Nanobody mutations at the surface of an I42 family protease inhibitor

The target is a protease inhibitor I42 family protein from Methanosarcina, possibly a single domain of it: MLKRPFTIQFPESPGTGFSWDIATTNGLEVMSERYVPCEEDTVDGGYRVWEIQVISCGSQRITGTCRKGNQIVSCFEISIDA

The starting binder is a 122-residue nanobody: EVQLQASGGGFVQPGGSLRLSCAASGATERLYTAGWFRQAPGKEREFVSAILDADYTVHYYADSVKGRFTISRDNSKNTVYLQMNSLRAEDTATYYCAWTGRETILGPYDYWGQGTQVTVSS

Here is the predicted structure of the unmutated complex.
Amino acid sequence: MLKRPFTIQFPESPGTGFSWDIATTNGLEVMSERYVPCEEDTVDGGYRVWEIQVISCGSQRITGTCRKGNQIVSCFEISIDA
Amino acid sequence: EVQLQASGGGFVQPGGSLRLSCAASGATERLYTAGWFRQAPGKEREFVSAILDADYTVHYYADSVKGRFTISRDNSKNTVYLQMNSLRAEDTATYYCAWTGRETILGPYDYWGQGTQVTVSS
Repeated sequence: MLKRPFTIQFPESPGTGFSWDIATTNGLEVMSERYVPCEEDTVDGGYRVWEIQVISCGSQRITGTCRKGNQIVSCFEISIDA
Repeated sequence: EVQLQASGGGFVQPGGSLRLSCAASGATERLYTAGWFRQAPGKEREFVSAILDADYTVHYYADSVKGRFTISRDNSKNTVYLQMNSLRAEDTATYYCAWTGRETILGPYDYWGQGTQVTVSS
């Protein structure tokens, strides 16, 4: 029986040159990735949103990487005991 | 209105243990995700751990606390717990519990507790 998917999101503004990407271990599946702009007309920006499914028991990991151009400027790491 | 009552903070020596708890009351809708965050003076609030109600066997941790902290949840009491073992000086912070009706791990969370202080000092 599959577990219910969860989301992770990061703020992202396309004109700034910063972008987020994620990598997961094999027991996680990225079900979708989309950009959700802020609804306010006067606010530039939005969120990069991933929907992720746990598909295997055991230790899993998500690594998030923020880049400016080709340079990595920030990372997030989350450990999952599934 | 949802109210969060957190407890269990205190002073402990390095290597020691503390157990935090946070009860949610007054919710009229399902609160899917419970989480813990912490903030040390002069630093940004950071994610510590989270647990969903859909599968209580799946636990989410910041890498810095993996293997030392254990999250658990009791839905009959709408309470989330954080067992903190092998505490270090860098774990010193105000710990905040948070709950949301969304199935998100890192936020945003809808409801936040007042915080409980954890101090680890040699």

The site centers on two stretches of the target, Lys3 to Pro11 and Cys75 to Ala82, both largely strand. At the start, the binder's CDR3 makes backbone hydrogen bonds with the first, while CDR2 and nearby framework residues lie along the second. Numbering is sequential along each chain, not by an antibody scheme.

All complexes here are computer models, and all binding outcomes are predictions drawn from them. Each design is compared with the parent sequence, the best so far. Mutations are always in the binder, and target residues are marked as such.

We begin with Thr100→Asp in CDR3, where the threonine has no steady target contact. Against the parent sequence, predicted binding is much stronger. The aspartate makes no steady contact either, but the binder shifts. Leu52 and Tyr56 now pack on target Phe6, and Asp55 gains a backbone hydrogen bond to target Lys3, while Val58 and His59 lose some earlier contacts. The effect is presumably indirect, through loop shape. This becomes the parent sequence.

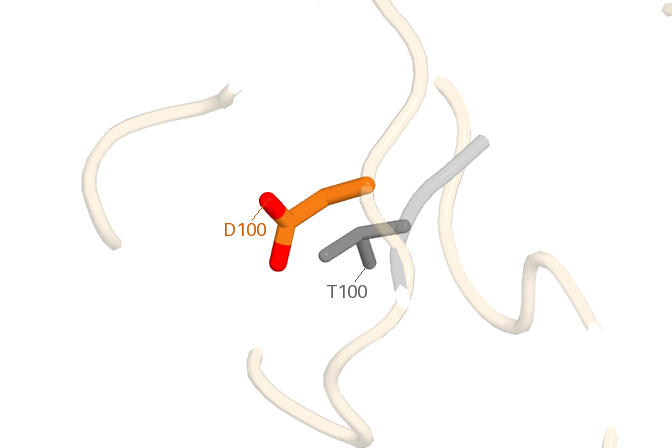
Thr100→Asp, with the old side chain gray and the new one orange; target residues, blue in the close-ups, are too distant to appear here. The close-ups each come from a single predicted structure, whose polar contacts are dashed; only those that persist from model to model count as bonds in the text.

Thr104→Val replaces a CDR3 residue that hydrogen-bonds to target Thr7 and packs on target Gln9. Modeling suggests that the binder loses a great deal of affinity. No reliable pose emerges, and Thr104 stays. Valine has threonine's shape without its hydroxyl, so a wholly nonpolar group may suit these polar neighbors poorly.

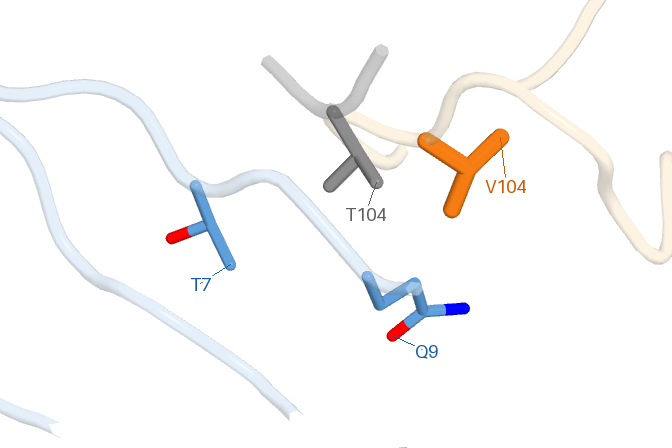
Thr104→Val beside target Thr7 and Gln9.

Tyr56→His alters a CDR2 residue that packs on target Lys3, Arg4, Phe6, Val54 and Ala82 and hydrogen-bonds to the backbone of target Arg4 and Pro5. The variant shows a large predicted loss in affinity and is dropped. Histidine keeps some packing and adds target Ile80, but loses the hydrogen bonds and the packing on target Arg4 and Ala82. The smaller ring probably cannot span this patch.

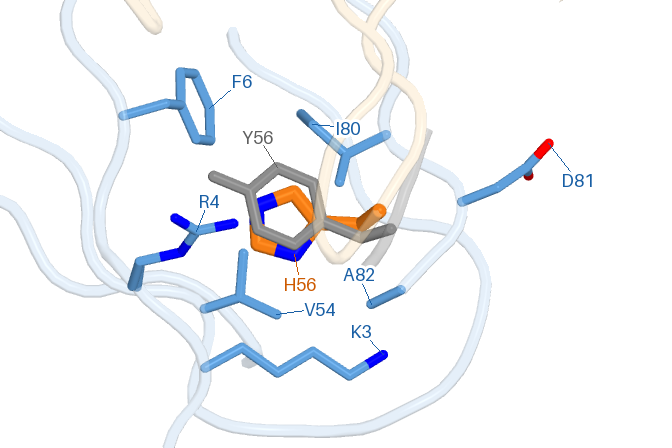
Tyr56→His among target Lys3, Arg4, Phe6, Val54 and Ala82.

Glu103→Lys reverses a charge in CDR3. The glutamate forms a salt bridge with target Arg4, packs on that residue and target Phe6, and pairs its backbone with target Thr7. Predicted binding is far weaker than for the parent sequence, which stands. The backbone bond survives, but lysine puts a positive charge beside the arginine, and repulsion is the likely cause.

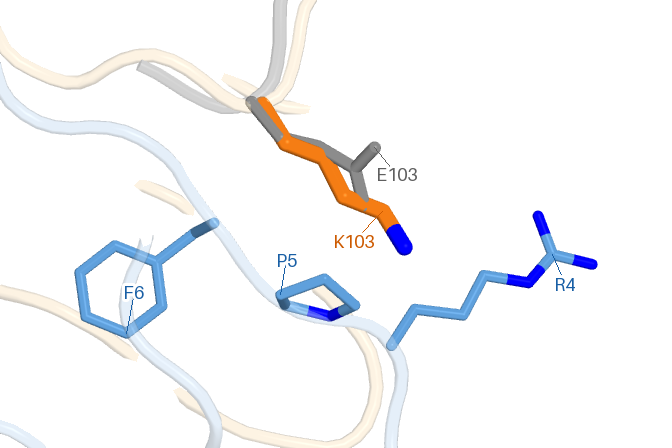
Glu103→Lys near target Arg4, Pro5 and Phe6.

Tyr32→Arg + Tyr56→Gly changes a CDR1 residue that only grazes target Arg4, together with the broadly packed CDR2 tyrosine. The models suggest a steep fall in affinity, and neither mutation is kept. The binder finds no convincing placement. Removing the ring at 56 and adding positive charge near target Arg4 could each be responsible.

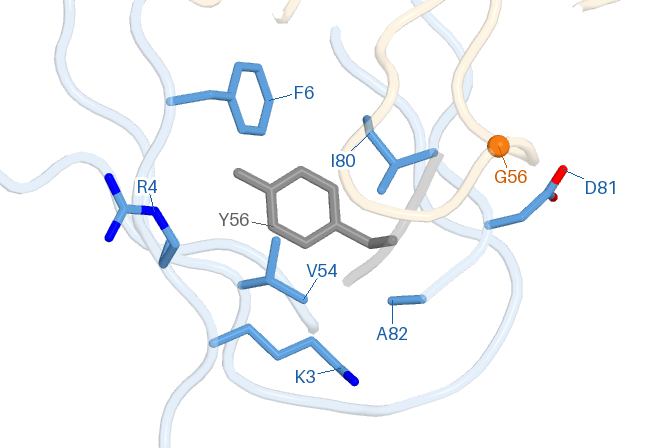
Tyr56→Gly, overlaid on the earlier pose, with target Lys3, Arg4, Phe6 and Val54.

Tyr32→Asp + Glu103→Leu again replaces the grazing tyrosine, along with the glutamate that bridges to target Arg4. This variant brings a predicted gain in affinity and becomes the parent sequence. Asp32 takes over the salt bridge, while Leu103 packs on target Arg4 and Phe6 and keeps the backbone bond. Tyr60 adds packing on target Phe10 and Phe76, though Ile105 and Leu106 lose some. A hydrocarbon beside the phenylalanine and an acid beside the arginine make a plausible pairing, but neither can be credited alone.

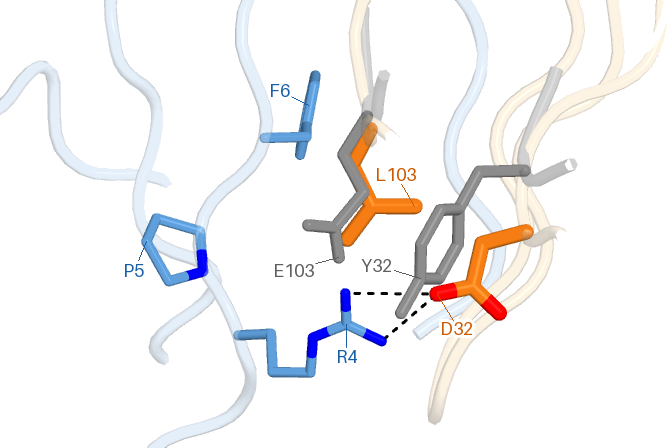
Glu103→Leu + Tyr32→Asp around target Arg4, Pro5 and Phe6.

Val58→Ser affects a CDR2 residue packed on target Phe6 and Ile80. Compared with the parent sequence, it is predicted to bind much more weakly, and it is discarded. The modeled pose is uncertain, but a small polar side chain would likely be a poor fit between two hydrophobic ones.

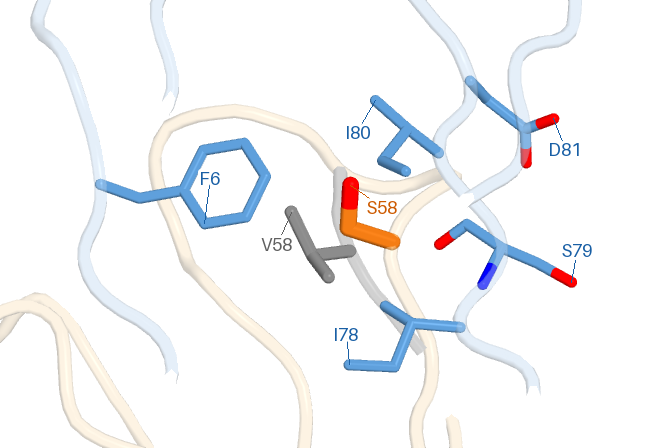
Val58→Ser, overlaid on the earlier pose, near target Phe6, Ile78 and Ile80.

Thr57→His + Ile105→Thr involves both target strands. Thr57 pairs its backbone with target Asp81, while Ile105 does so with target Thr7 and Gln9 and packs on target Ile8. Modeling indicates a heavy loss of affinity, so the parent sequence stays. There is no dependable pose. Reduced hydrophobic packing at 105 or disturbed strand pairing at 57 might account for it.

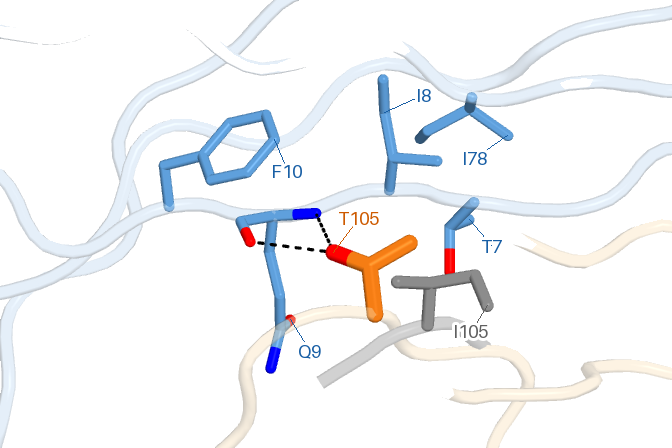
Ile105→Thr beside target Thr7, Ile8, Gln9 and Phe10.

Asp53→Glu lengthens a CDR2 side chain with no lasting target contact. The variant shows essentially no change in predicted affinity and is not adopted. Glutamate also makes no steady contact and keeps the charge, which probably explains the indifference.

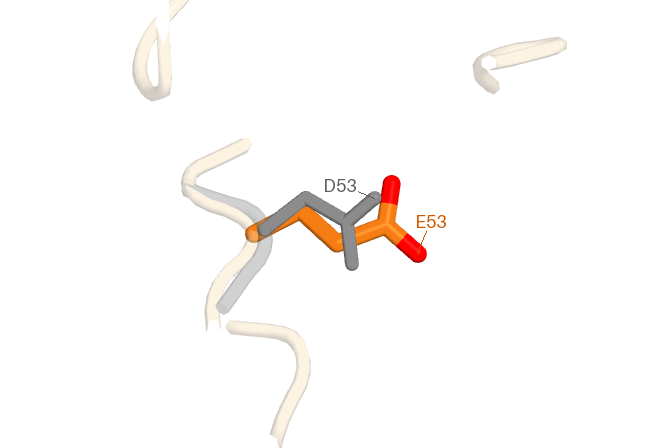
Asp53→Glu, with no target residue near enough to draw.

Arg102→Asp + Leu103→Met combines a CDR3 position lacking steady contacts with the leucine on target Arg4 and Phe6. Predicted binding is about equivalent to that of the parent sequence, which is retained. Asp102 engages nothing consistently, and methionine reproduces leucine's contacts. Either hydrophobic chain seems able to serve at 103.

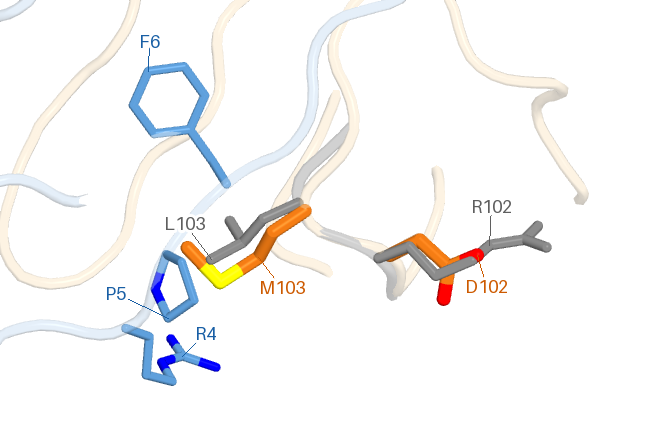
Leu103→Met + Arg102→Asp with target Arg4, Pro5 and Phe6.

Leu52→Pro replaces a CDR2 residue resting on target Phe6. In the models, the binder loses much of its affinity, and the mutation is dropped. No trustworthy pose remains. Proline has less reach and restricts the backbone, so it may both remove packing and distort the loop.

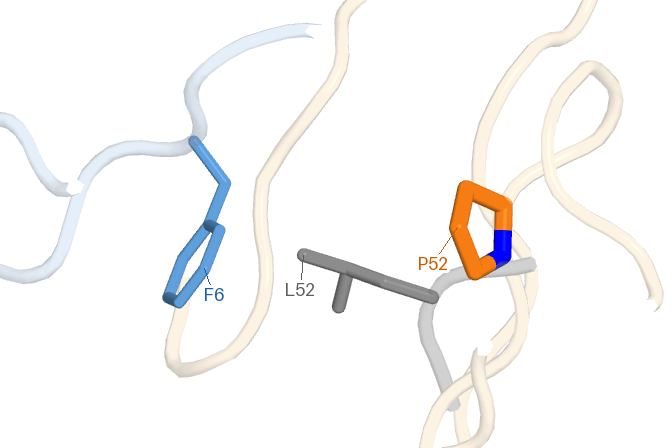
Leu52→Pro next to target Phe6.

Gly107→Tyr adds a ring in CDR3 where glycine just brushes target Gln9. The result is a predicted loss in affinity, and Gly107 stays. Tyrosine only skims target Gln9 and Tyr47, while Thr104 and Ile105 lose packing and Leu106 loses its backbone bond to target Gln9. The loop may need glycine's flexibility to lie along the strand.

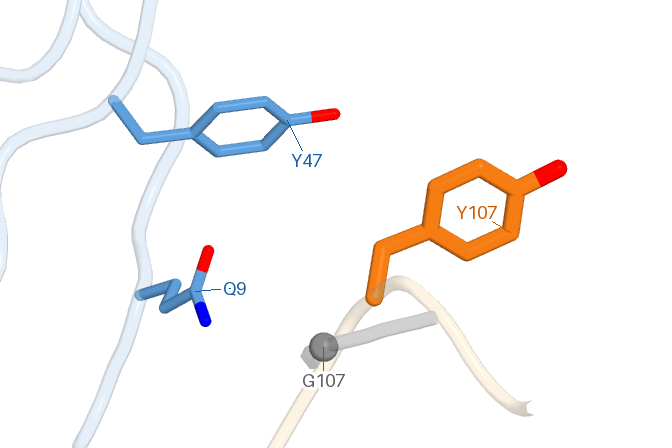
Gly107→Tyr near target Gln9 and Tyr47.

Val58→Leu enlarges the side chain on target Phe6 and Ile80. Relative to the parent sequence, predicted binding is far weaker, so valine remains. Leucine keeps both contacts and reaches target Ile78, but His59 loses its backbone bond with target Ser79, and Thr104 trades packing for a hydrogen bond. The extra bulk may push the paired strands apart. Taken with serine, this suggests that both size and hydrophobicity matter here.

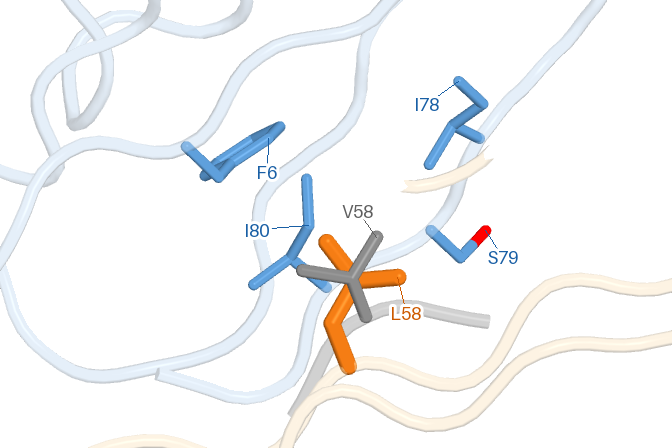
Val58→Leu among target Phe6, Ile78, Ser79 and Ile80.

Thr104→His revisits the threonine, now packed on target Thr7 and Gln9. Modeling suggests that the binder retains its affinity, and the parent sequence is unchanged. Histidine makes only slight contact with target Thr7, so close packing seems dispensable. Its polarity may be what separates it from valine, though the contacts do not settle this.

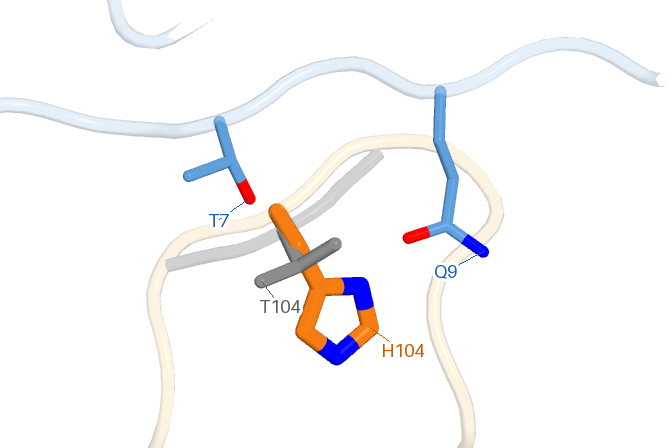
Thr104→His beside target Thr7 and Gln9.

Asp32→Tyr + Ala54→Gly removes the salt bridge to target Arg4 and trims a CDR2 alanine that grazes the same residue. Predicted affinity is about unchanged, and the pair is not carried forward. Tyr32 packs on and hydrogen-bonds to target Arg4, and Asp55 forms a new salt bridge with it. Gly54 has no steady contact, and Tyr60 loses packing. The arginine can apparently be satisfied in more than one way.

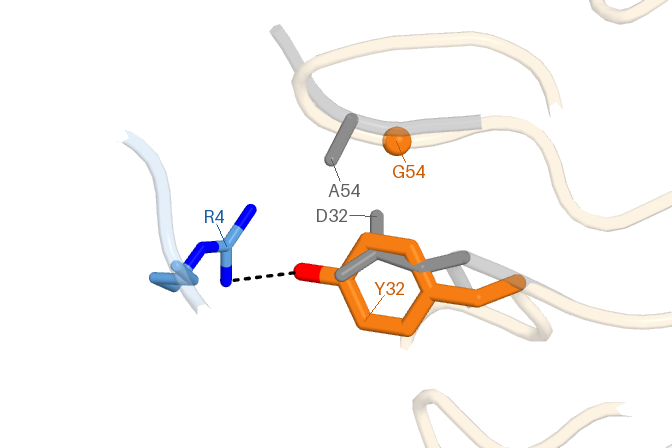
Asp32→Tyr + Ala54→Gly around target Arg4.

His59→Asp + Leu106→Phe changes a residue whose backbone pairs with target Ser79 and one that packs on target Gln9 and Phe10, with a backbone bond to the former. The design is predicted to bind much more weakly than the parent sequence and is set aside. Phe106 packs on target Ile8, Phe10 and Ile78, but Asp59 hardly meets target Ser79, and Thr57 loses its backbone bond with target Asp81. Loosened CDR2 pairing probably outweighs new CDR3 contacts, and either mutation could cause it.

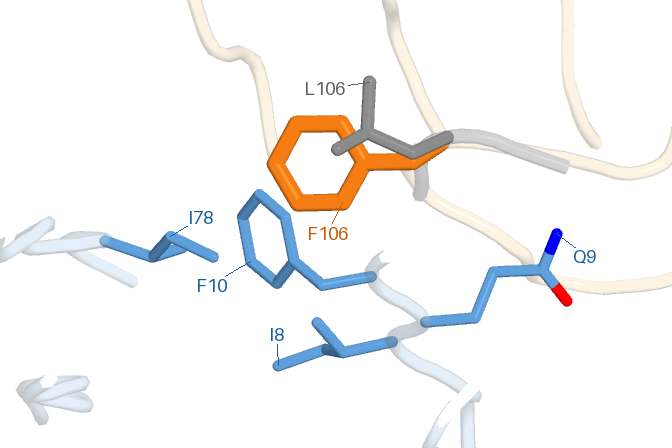
Leu106→Phe with target Ile8, Gln9, Phe10 and Ile78.

Thr33→Gly removes a CDR1 side chain that has no steady target contact. The models suggest that the binder gains affinity, and this becomes the parent sequence. Glycine makes no steady contact either, so the contacts offer no explanation. It might let neighboring loops settle more easily.

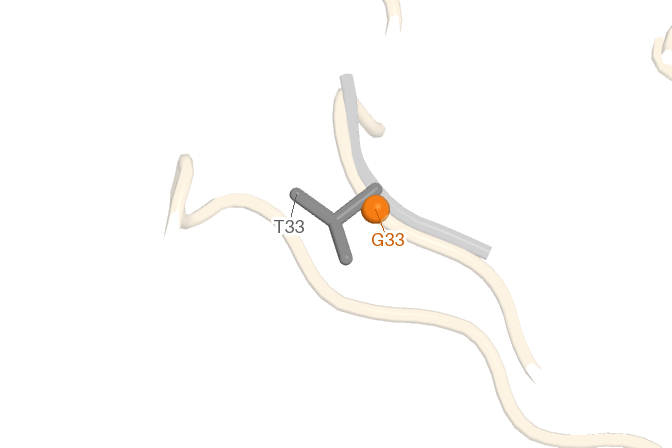
Thr33→Gly, with no target residue in range.

Tyr56→Met + Ile105→Ser replaces the tyrosine spread across target Lys3, Arg4, Phe6, Val54 and Ala82 and the isoleucine on target Ile8. The variant suffers a large predicted loss in affinity and is dropped. No credible pose is found. Losing the aromatic ring, the hydrophobic packing at 105, or both could explain this.

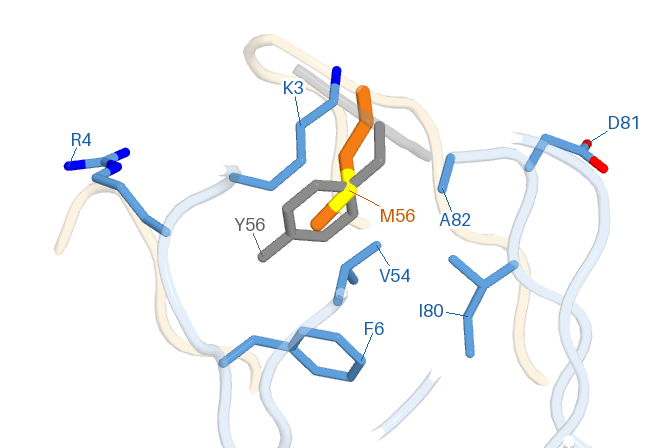
Tyr56→Met among target Lys3, Arg4, Phe6, Val54 and Ala82.

The best design overall carries Tyr32→Asp + Thr33→Gly + Thr100→Asp + Glu103→Leu. It has a confidently modeled interface and is predicted to bind far better than the start.

Its sequence is: EVQLQASGGGFVQPGGSLRLSCAASGATERLDGAGWFRQAPGKEREFVSAILDADYTVHYYADSVKGRFTISRDNSKNTVYLQMNSLRAEDTATYYCAWDGRLTILGPYDYWGQGTQVTVSS

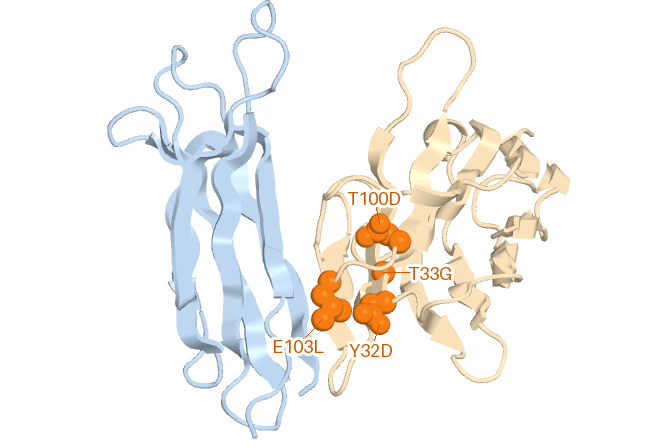
The final complex, with the target pale blue, the binder pale orange and the mutated side chains as orange spheres.

For this target, the predictions favor backbone pairing along two strands: binder positions 57 and 59 with target Asp81 and Ser79, and 103, 105 and 106 with target Thr7 and Gln9. Target Phe6 anchors the packing, with leucine at binder position 52, tyrosine at 56, valine at 58 and leucine or methionine at 103. Binder Tyr60, Ile105 and Leu106 cover the adjoining hydrophobic surface. Target Arg4 is best given an acidic or hydrogen-bonding partner, such as Asp32. The models also favor a polar residue at 104, glycine at 107 and, away from direct contact, Gly33 and Asp100.

They disfavor positive charge beside target Arg4, replacing Tyr56, serine or leucine at 58, proline at 52, valine at 104 and bulk at 107. Small polar residues at 105 are suspect too, though they appear only alongside other mutations. Added side-chain contacts are not predicted to pay when they come at the cost of strand pairing.